The site on the Immunity protein 63 domain-containing protein from Streptosporangiaceae posed a problem of mixed chemistry. Tryptophans, leucines and prolines lay among charged side chains, so the binder, an antibody Fv, had to cover greasy surface without burying polar groups unpaired.

Target: MSEARAATEKLHAELHGLGVTTAYEVGDDETISVWIGLVVRYRDGFYRWQEGPVKRRHLGTDPVGCAMRVARRYQELQADIPLWWDDLARELRGAPVQDYP

Starting design: VH: EVQLVQSGAEVKKPGSSVKVSCKASGGSILYAPTSWVRQAPGQGLEWMGGIILVLNKINYAQKFQGRVTITADESTSTAYMELSSLRSEDTAVYYCARLNSKYTPEEIWGQGTLVTVSS VL: NFMLTQPHSVSESPGKTVTISCTRSSGSIGSAYVYWYQQRPGSAPTTVIYRNSNRPSGVPDRFSGSIDSSSNSASLTISGLKTEDEADYYCQSGEGPFSIHVFGGGTKLTVL

Predicted complex (target, then binder):
């Protein structure tokens, strides 16, 4: 098992333990998708993600601490979702968008 | 009610830069794209670029590529547009516009910022 | 890139109906949403139509938007014209709400 796969498995488990059940491991063994705009990648001994333009990193030996920081960001993102966001999110991903007032 | 409040009018010399701010007084700037649009005296509306902050994704109109920088600060709910290498033809009112972040995806507009470029 | 062409000006009497066209030069008008903005002198634009045909809250139902694929155009129709409708009107389109945006040249509506 690679260092990256082990680190992502640990972080994934910690996130689920915090109730962040939207998190899933991507098939590249180094990436966890948590939410739109919240993707964590393990590289060079660190968990790395962005909060808008702000780059974040956390030591790969501390998945518990990383999960707490990522979960806090997830909660911030959940608080601000517009009613129309699902349509925009599908459009940004290239999926069909229903007409909507 | 969501409002966009822009920074005040500026007078600039050719060759300098200007940075215009656009603060949202309600709703989040995370999800809603923010656009920058200018209008020269007696002219129509011209799109300059836009940002969707949650993705840190920025697009620029080809005409302004290389001269315009669009940024935003989540903590202050403020977007910025900086235009460099100013010339007299950059004299215009600069607007920010943003999708309504709560109910419908229509754009709301800031009050505009007059930038005058003169020697 | 494409252009959006609007008539320079239109005029009509109070109580009548006016239609402002917005013709796309290349690619299909239906490939992206069309937005319409009203701008009075000295004021910022305001949205009167979003996503082809929808009205924001507070915009009267006498404002309507439509798409015509055969002429590759969008239209803003204002019925029951009032003197307060006298303004400049702009169409705008592009590839979705975050893509490249293109504005039409604008139309001055005069209510005689």
């Amino acid at each position: 098992m690679s260092e990256a796969r082990a680190a992502t498995e640990k972080l994934h488990a910690e996130l689920h333990g915090l109730g962040v059940t939207t998190a899933y491991e991507v098939g590249d063994d180094e990436t966890i998708s948590v939410w739109i705009g919240l993707v964590v990648r393990y590289r060079d001994g660190f968990y790395r993600w962005q909060e808008g333009p702000v780059k974040r990193r956390h030591l790969g030996t501390d998945p518990v601490g990383c999960a707490m920081r990522v979960a806090r960001r997830y909660q911030e993102l959940q608080a601000d979702i517009p009613l129309w966001w699902d349509d925009l999110a599908r459009e940004l991903r290239g999926a069909p968008v229903q007409d909507y007032p | 009610e969501v409002q966009l409040v822009q920074s005040g009018a500026e007078v600039k010399k050719p060759g300098s830069s200007v940075k215009v701010s656009c603060k949202a007084s309600g709703g989040s700037i995370l999800y809603a794209p923010t656009s920058w649009v200018r209008q020269a005296p007696g002219q129509g509306l011209e799109w300059m670029g836009g940002i969707i902050l949650v993705l840190n994704k920025i697009n620029y109109a080809q005409k302004f590529q290389g001269r315009v920088t669009i940024t935003a600060d989540e903590s202050t709910s403020t977007a910025y547009m900086e235009l460099s290498s100013l010339r007299s033809e950059d004299t215009a009112v600069y607007y920010c516009a943003r999708l309504n972040s709560k109910y419908t995806p229509e754009e709301i507009w800031g009050q505009g910022t007059l930038v005058t470029v003169s020697s | 890139n494409f252009m959006l062409t609007q008539p320079h000006s239109v005029s009509e009497s109070p109580g009548k109906t006016v239609t402002i066209s917005c013709t796309r030069s290349s690619g299909s008008i239906g490939s992206a949403y069309v937005y319409w903005y009203q701008q009075r002198p000295g004021s910022a634009p305001t949205t009167v139509i979003y996503r082809n045909s929808n009205r924001p809250s507070g915009v009267p139902d006498r404002f309507s938007g439509s798409i015509d694929s055969s002429s590759n155009s969008a239209s803003l129709t204002i019925s029951g014209l009032k003197t307060e409708d006298e303004a400049d009107y702009y169409c705008q389109s592009g590839e979705g709400p975050f893509s490249i945006h293109v504005f039409g040249g604008g139309t001055k509506l005069t209510v005689l």

All structures and binding effects described here were computed rather than measured. Numbering ran sequentially along each chain; binder residues are marked VH or VL, and unmarked residues belong to the target.

Mutant 1 carried VH p.Tyr31Ala/p.Leu55His/p.Tyr103Trp and VL p.Asn54Arg. VH Tyr31, in CDR-H1, had hydrogen-bonded to Trp35 and the Leu77 backbone while nestling against Asp80, Ile81, Pro82 and Trp85. VH Leu55 had met Ile36, VH Tyr103 had met Leu83, and VL Asn54 had grazed the target's C-terminus. With these mutations, predicted affinity fell far below that of the start. No reliable pose emerged; losing the well-connected VH Tyr31 ring was one plausible cause.

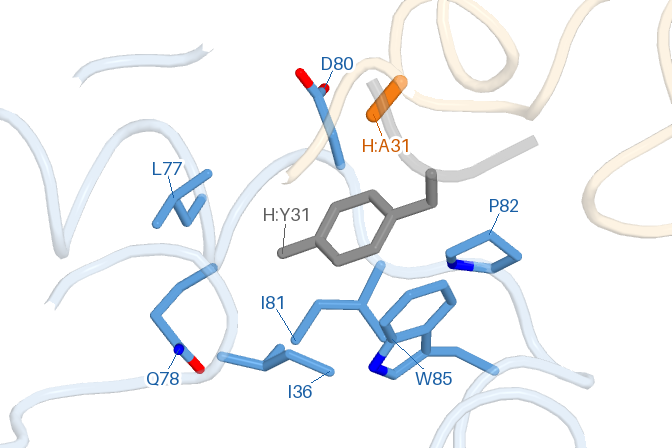
VH p.Tyr31Ala overlaid on the earlier pose near Leu77, Pro82 and Trp85, with the old side chain gray, the new orange and target residues blue. Only one of the repeated predictions is pictured each time, with dashes for its possible hydrogen bonds; only those that persist from model to model count as bonds in the text.

Mutant 2 was VH p.Ser28His/p.Tyr31His/p.Leu55Tyr/p.Thr104Leu, revisiting two of those positions. VH Ser28 had hydrogen-bonded to Asp80, and VH Thr104 had brushed Trp84. Owing to this set, the modelled complex weakened greatly. Its geometry was uncertain, but the smaller, more polar histidine may have replaced VH Tyr31 poorly.

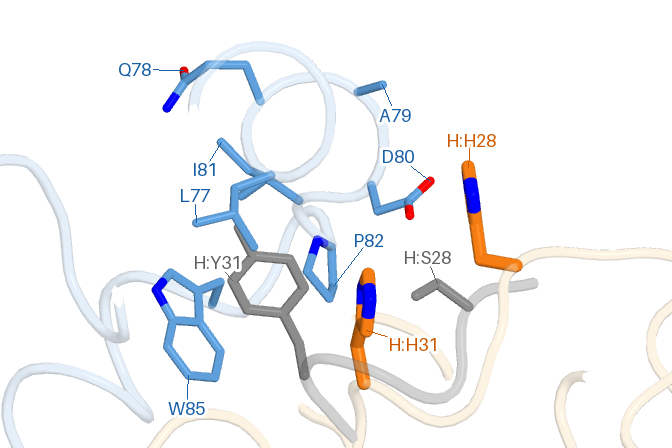
VH p.Ser28His/p.Tyr31His overlaid on the earlier pose near Asp80 and Trp85.

Mutant 3 combined VH p.Tyr31Phe/p.Ala32Ser/p.Thr104Ser with VL p.His101Arg. VH Ala32 had rested on Trp84; VL His101 had lacked a steady partner. Our calculations indicated that the combination was roughly neutral toward complex formation. VH Phe31 lost the tyrosine's hydrogen bonds but kept its packing, suggesting that the ring mattered more than the hydroxyl.

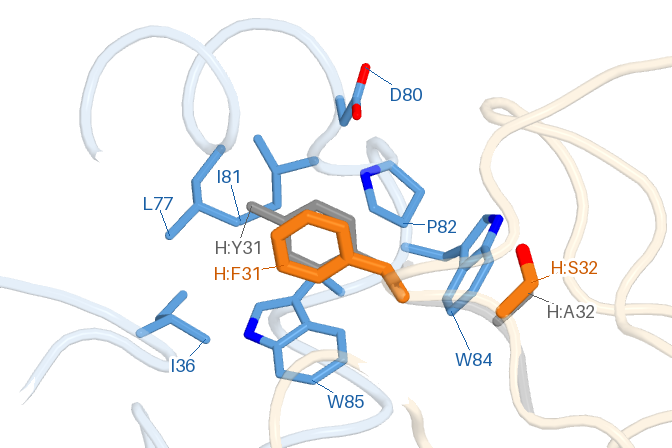
VH p.Tyr31Phe/p.Ala32Ser beside Pro82, Trp84 and Trp85.

Mutant 4 paired VH p.Asn100Ser with VL p.Tyr33Arg. The asparagine had made a backbone hydrogen bond with Trp84, and the tyrosine a hydrogen bond with Asp99. Following these mutations, the predicted complex was about equally stable. VH Ser100 made no lasting contact, while VL Arg33 formed a salt bridge with Glu91 that perhaps offset the losses.

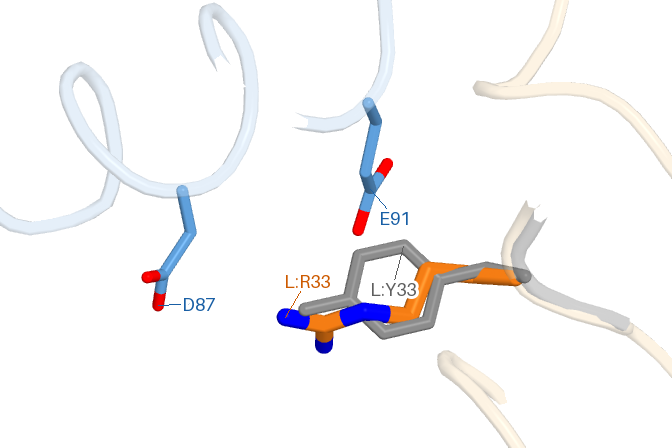
VL p.Tyr33Arg near Asp87 and Glu91, with the old binder overlaid on the new pose.

Mutant 5 was VH p.Ala32Lys/p.Val54Thr/p.Asn56Tyr/p.Asn100Gln. Besides replacing partners of Trp84, it altered CDR-H2, where VH Val54 had skimmed Ile36, Trp85 and their neighbours, and VH Asn56 had lain against Gly52 and Pro53. Against the running best, the set was predicted to leave a far poorer binder. No dependable pose was found; a long, charged lysine may have fitted badly beside Trp84.

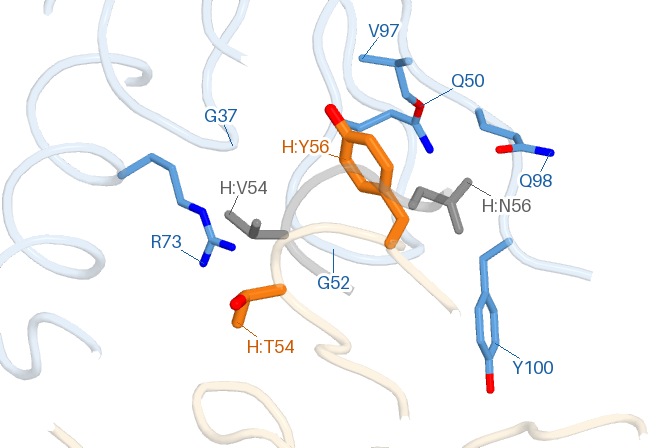
VH p.Val54Thr/p.Asn56Tyr with Gly37, Gln50 and Gly52.

Mutant 6, VH p.Asn56Ser/p.Ser101Gln, changed that same CDR-H2 asparagine and a serine that had grazed Pro82 and Trp84. The computed binding call was a loss. VH Ser56 hydrogen-bonded to the Gly52 backbone, and VH Gln101 made a backbone hydrogen bond with Trp84, but these apparently did not repay the lost packing on Gly52 and Pro53.

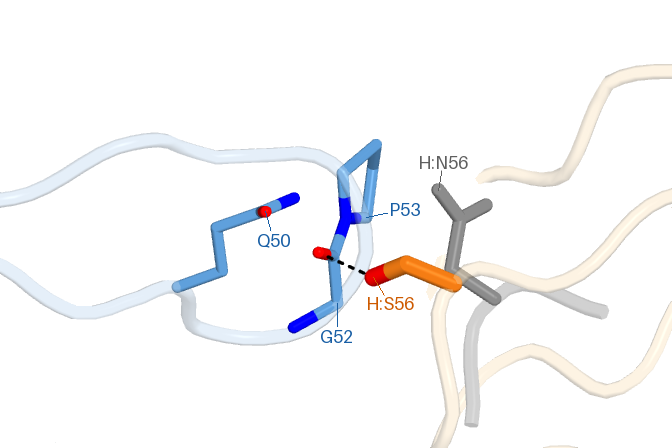
VH p.Asn56Ser beside Gln50, Gly52 and Pro53.

Mutant 7 was VH p.Tyr31Phe/p.Ala32Ser/p.Leu99Ile/p.Thr104Ser, adding to the VH mutations of mutant 3 a change at VH Leu99, which had pressed on Trp84. With this set, predicted affinity stayed about where it was. VH Phe31 and VH Ile99 preserved their predecessors' packing, and new contact between VH Val54 and Trp85 possibly balanced loosening elsewhere in CDR-H2.

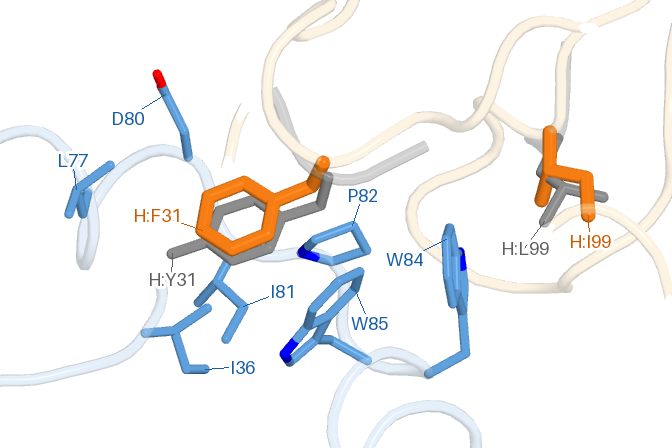
VH p.Tyr31Phe/p.Leu99Ile beside Pro82, Trp84 and Trp85.

Mutant 8 joined VH p.Tyr103Asp and VL p.Tyr33Leu, replacing the tyrosines that had engaged Leu83 and Asp99, respectively. Owing to the pair, the modelled complex strengthened, and this became the running best. VH Asp103 only brushed Leu83 and Trp84, and VL Leu33 had no steady partner, so the contacts did not explain the gain.

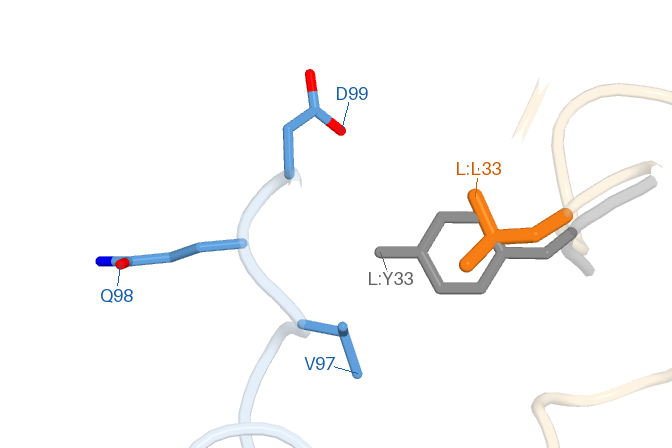
VL p.Tyr33Leu near Val97, Gln98 and Asp99.

Mutant 9 carried VH p.Tyr31Met and VL p.Gly96Tyr. The tyrosine had retained its hydrogen bonds and lain against Leu77, Ile81, Pro82 and Trp85; the glycine had grazed Glu91. Our calculations indicated that the pair strongly disfavored complex formation. VL Tyr96 leaned on Glu91, but VH Met31 held only Leu77 and Trp85. A flexible chain probably could not replace the broad ring.

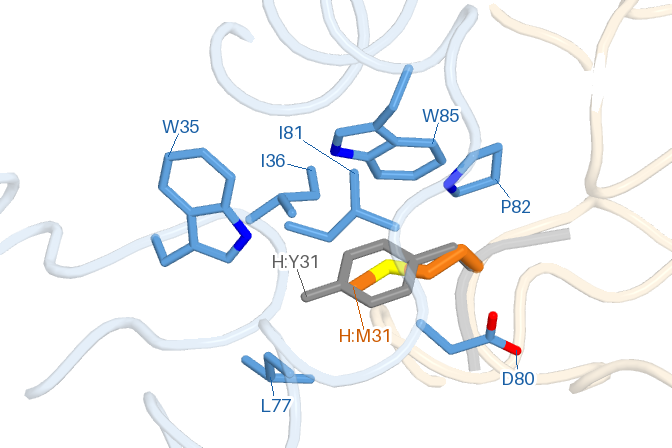
VH p.Tyr31Met among Trp35, Leu77, Pro82 and Trp85.

Mutant 10 combined VH p.Tyr31Ala/p.Lys57Phe/p.Ser101Ile with VL p.Tyr50Trp. Of the replaced residues, only VH Tyr31 had touched the target firmly. Following these mutations, the predicted complex was far less stable. It had no trustworthy pose, and suspicion again fell on the missing ring.

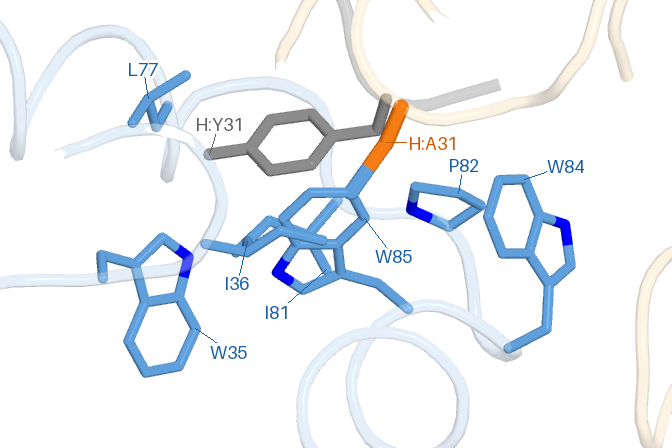
VH p.Tyr31Ala with Trp35, Leu77 and Trp85.

Mutant 11, VH p.Asp103Tyr/p.Thr104Trp, changed two CDR-H3 residues that had lightly touched Trp84. Against the running best, it was predicted to leave an essentially unchanged binder. VH Tyr103 regained its packing on Leu83, while VH Trp104 merely skimmed Trp84 and Pro101. This hinted that mutant 8 owed more to its VL mutation, although the added tryptophan clouded the comparison.

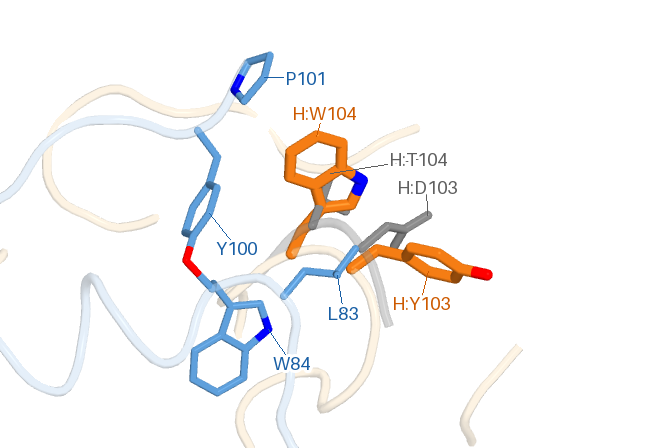
VH p.Asp103Tyr/p.Thr104Trp near Leu83, Trp84 and Pro101.

Mutant 12 carried VH p.Ala32Ile/p.Leu53Asn and VL p.Tyr50Leu/p.Pro97His. VH Ala32 had contacted Trp84, VH Leu53 had covered Pro53, and VL Pro97 had rested on Leu88; VL Tyr50 had no steady partner. The computed binding call was a loss. VH Ile32 reached Pro82 as well as Trp84, but VH Asn53 and VL His97 scarcely met the target. Uncovering Pro53 and Leu88 was the likely cost.

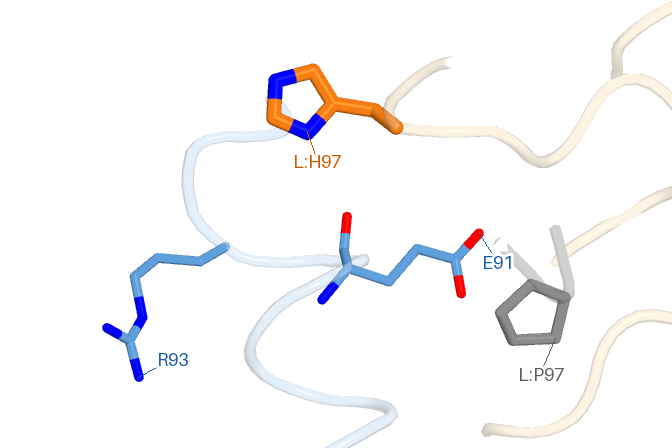
VL p.Pro97His near Glu91 and Arg93, with the old binder overlaid on the new pose.

Mutant 13 combined VH p.Asn56Asp/p.Pro105Met with VL p.Gly30Trp/p.Ala32Gly. VH Asn56 had lain on Gly52 and Pro53, and VH Pro105 on Trp84; neither VL residue had made lasting contact. With these mutations, predicted affinity rose, giving a new running best. In a shifted pose, VH Asp56 kept its packing and hydrogen-bonded to Gln50, VH Met105 stayed on Trp84, VL Trp30 met Gln98 and Tyr100, and VL Gly32 grazed Val97. Both the carboxylate's pairing with an amide and the added indole surface could have helped.

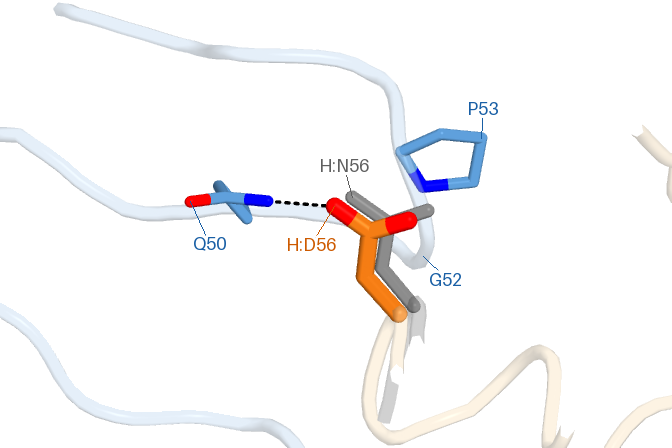
VH p.Asn56Asp beside Gln50, Gly52 and Pro53.

Mutant 14 was VH p.Asp56Gly/p.Ser101Lys with VL p.Trp30Gly/p.Gly94Ser, replacing the new partners of Gln50, Gln98 and Tyr100, plus two residues with little or no contact. Owing to this set, the modelled complex weakened sharply. VH Gly56 only brushed Gly52, and neither VL position held the target. These losses apparently outweighed the gains at VH Lys101, including a salt bridge with Asp80.

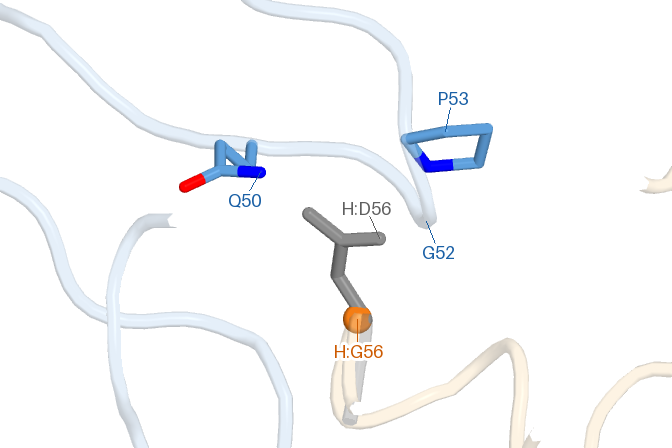
VH p.Asp56Gly beside Gln50, Gly52 and Pro53.

Mutant 15, VH p.Leu30Val/p.Tyr31Glu, changed a leucine that had grazed Arg73 and Leu77, and the ring seated against Ile81, Pro82 and Trp85. Our calculations indicated that it heavily disfavored complex formation. No credible pose remained, plausibly because a carboxylate was costly to bury among those nonpolar side chains.

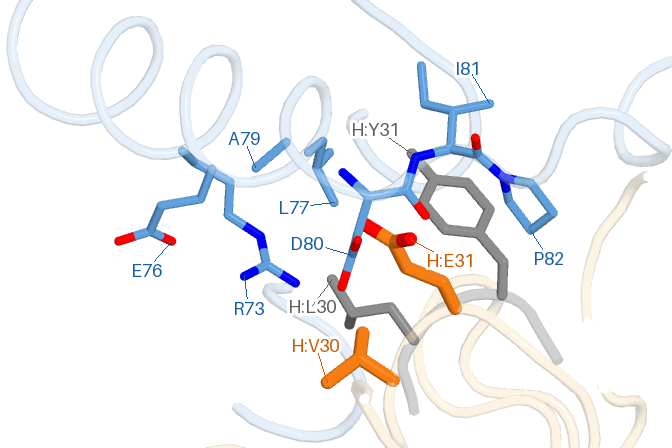
VH p.Leu30Val/p.Tyr31Glu overlaid on the earlier pose near Arg73, Leu77 and Pro82.

Mutant 16 paired VH p.Leu55Val with VL p.Pro97Thr. The leucine had touched Ile36, and the CDR-L3 proline Leu88 and Glu91. Following these mutations, the predicted complex was more stable, and both entered the running best. VH Val55 retained Ile36, VL Thr97 retained Leu88 while hydrogen-bonding to Glu91, and VH Asp103 settled against Leu83. Threonine's methyl and hydroxyl seemed suited to its mixed surroundings, though neither mutation was tested alone.

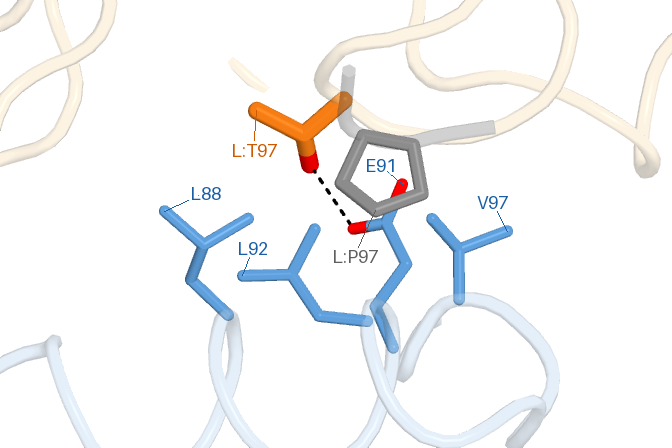
VL p.Pro97Thr beside Leu88, Glu91 and Leu92.

Mutant 17 carried VH p.Leu30Tyr/p.Val54Phe/p.Asp56Glu and VL p.Asn52Arg. VH Leu30 had skimmed Arg73 and Leu77, VH Val54 had pressed on Trp85, and VH Asp56 had engaged Gln50, Gly52 and Pro53; VL Asn52 had no steady partner. Against the running best, the set was predicted to leave a much poorer binder. The larger side chains may have crowded the interface, but no reliable pose was available to show it.

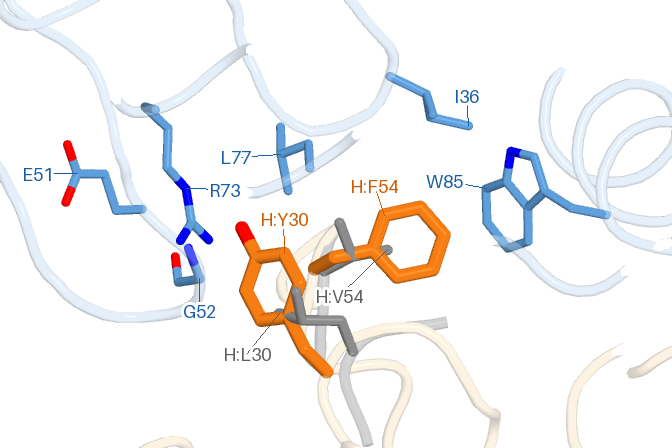
VH p.Leu30Tyr/p.Val54Phe overlaid on the earlier pose near Arg73, Leu77 and Trp85.

The best design overall was mutant 16, predicted to bind far better than the start, with a confidently modelled interface. It had accumulated VH p.Leu55Val/p.Asn56Asp/p.Tyr103Asp/p.Pro105Met and VL p.Gly30Trp/p.Ala32Gly/p.Tyr33Leu/p.Pro97Thr.

Final design: VH: EVQLVQSGAEVKKPGSSVKVSCKASGGSILYAPTSWVRQAPGQGLEWMGGIILVVDKINYAQKFQGRVTITADESTSTAYMELSSLRSEDTAVYYCARLNSKDTMEEIWGQGTLVTVSS VL: NFMLTQPHSVSESPGKTVTISCTRSSGSIWSGLVYWYQQRPGSAPTTVIYRNSNRPSGVPDRFSGSIDSSSNSASLTISGLKTEDEADYYCQSGEGTFSIHVFGGGTKLTVL

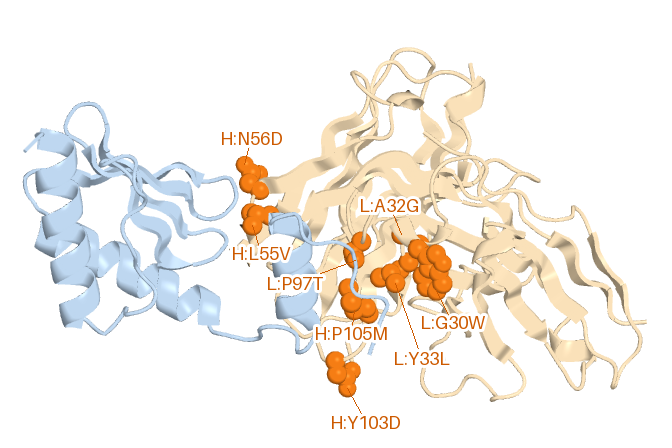
The whole final complex, with the target pale blue, the binder pale orange and side chains that differ from the start as orange spheres.

The predictions favored tyrosine or phenylalanine at VH 31, against Ile81, Pro82 and Trp85. Nonpolar side chains carried much of the remaining interface: VH Ala32, VH Leu99 and VH Met105 on Trp84, VH Pro33 on Leu88, and aliphatic residues at VH 53, 54 and 55 on Pro53, Trp85 and Ile36. CDR-H3 added backbone hydrogen bonds at Leu83 and Trp84. Favored designs also had short polar residues that both packed and hydrogen-bonded, namely VH Asp56 toward Gln50 and VL Thr97 toward Glu91. The role of VL Trp30 was less certain, as its packing did not persist in the final model.

Because mutations always came in groups, individual effects remained inferences. Still, the predictions argued against small, flexible or strongly polar replacements for the VH 31 ring, serine or glycine at VH 56, bulky rings at VH 54 or 56, and giving up established packing for a new hydrogen bond or salt bridge.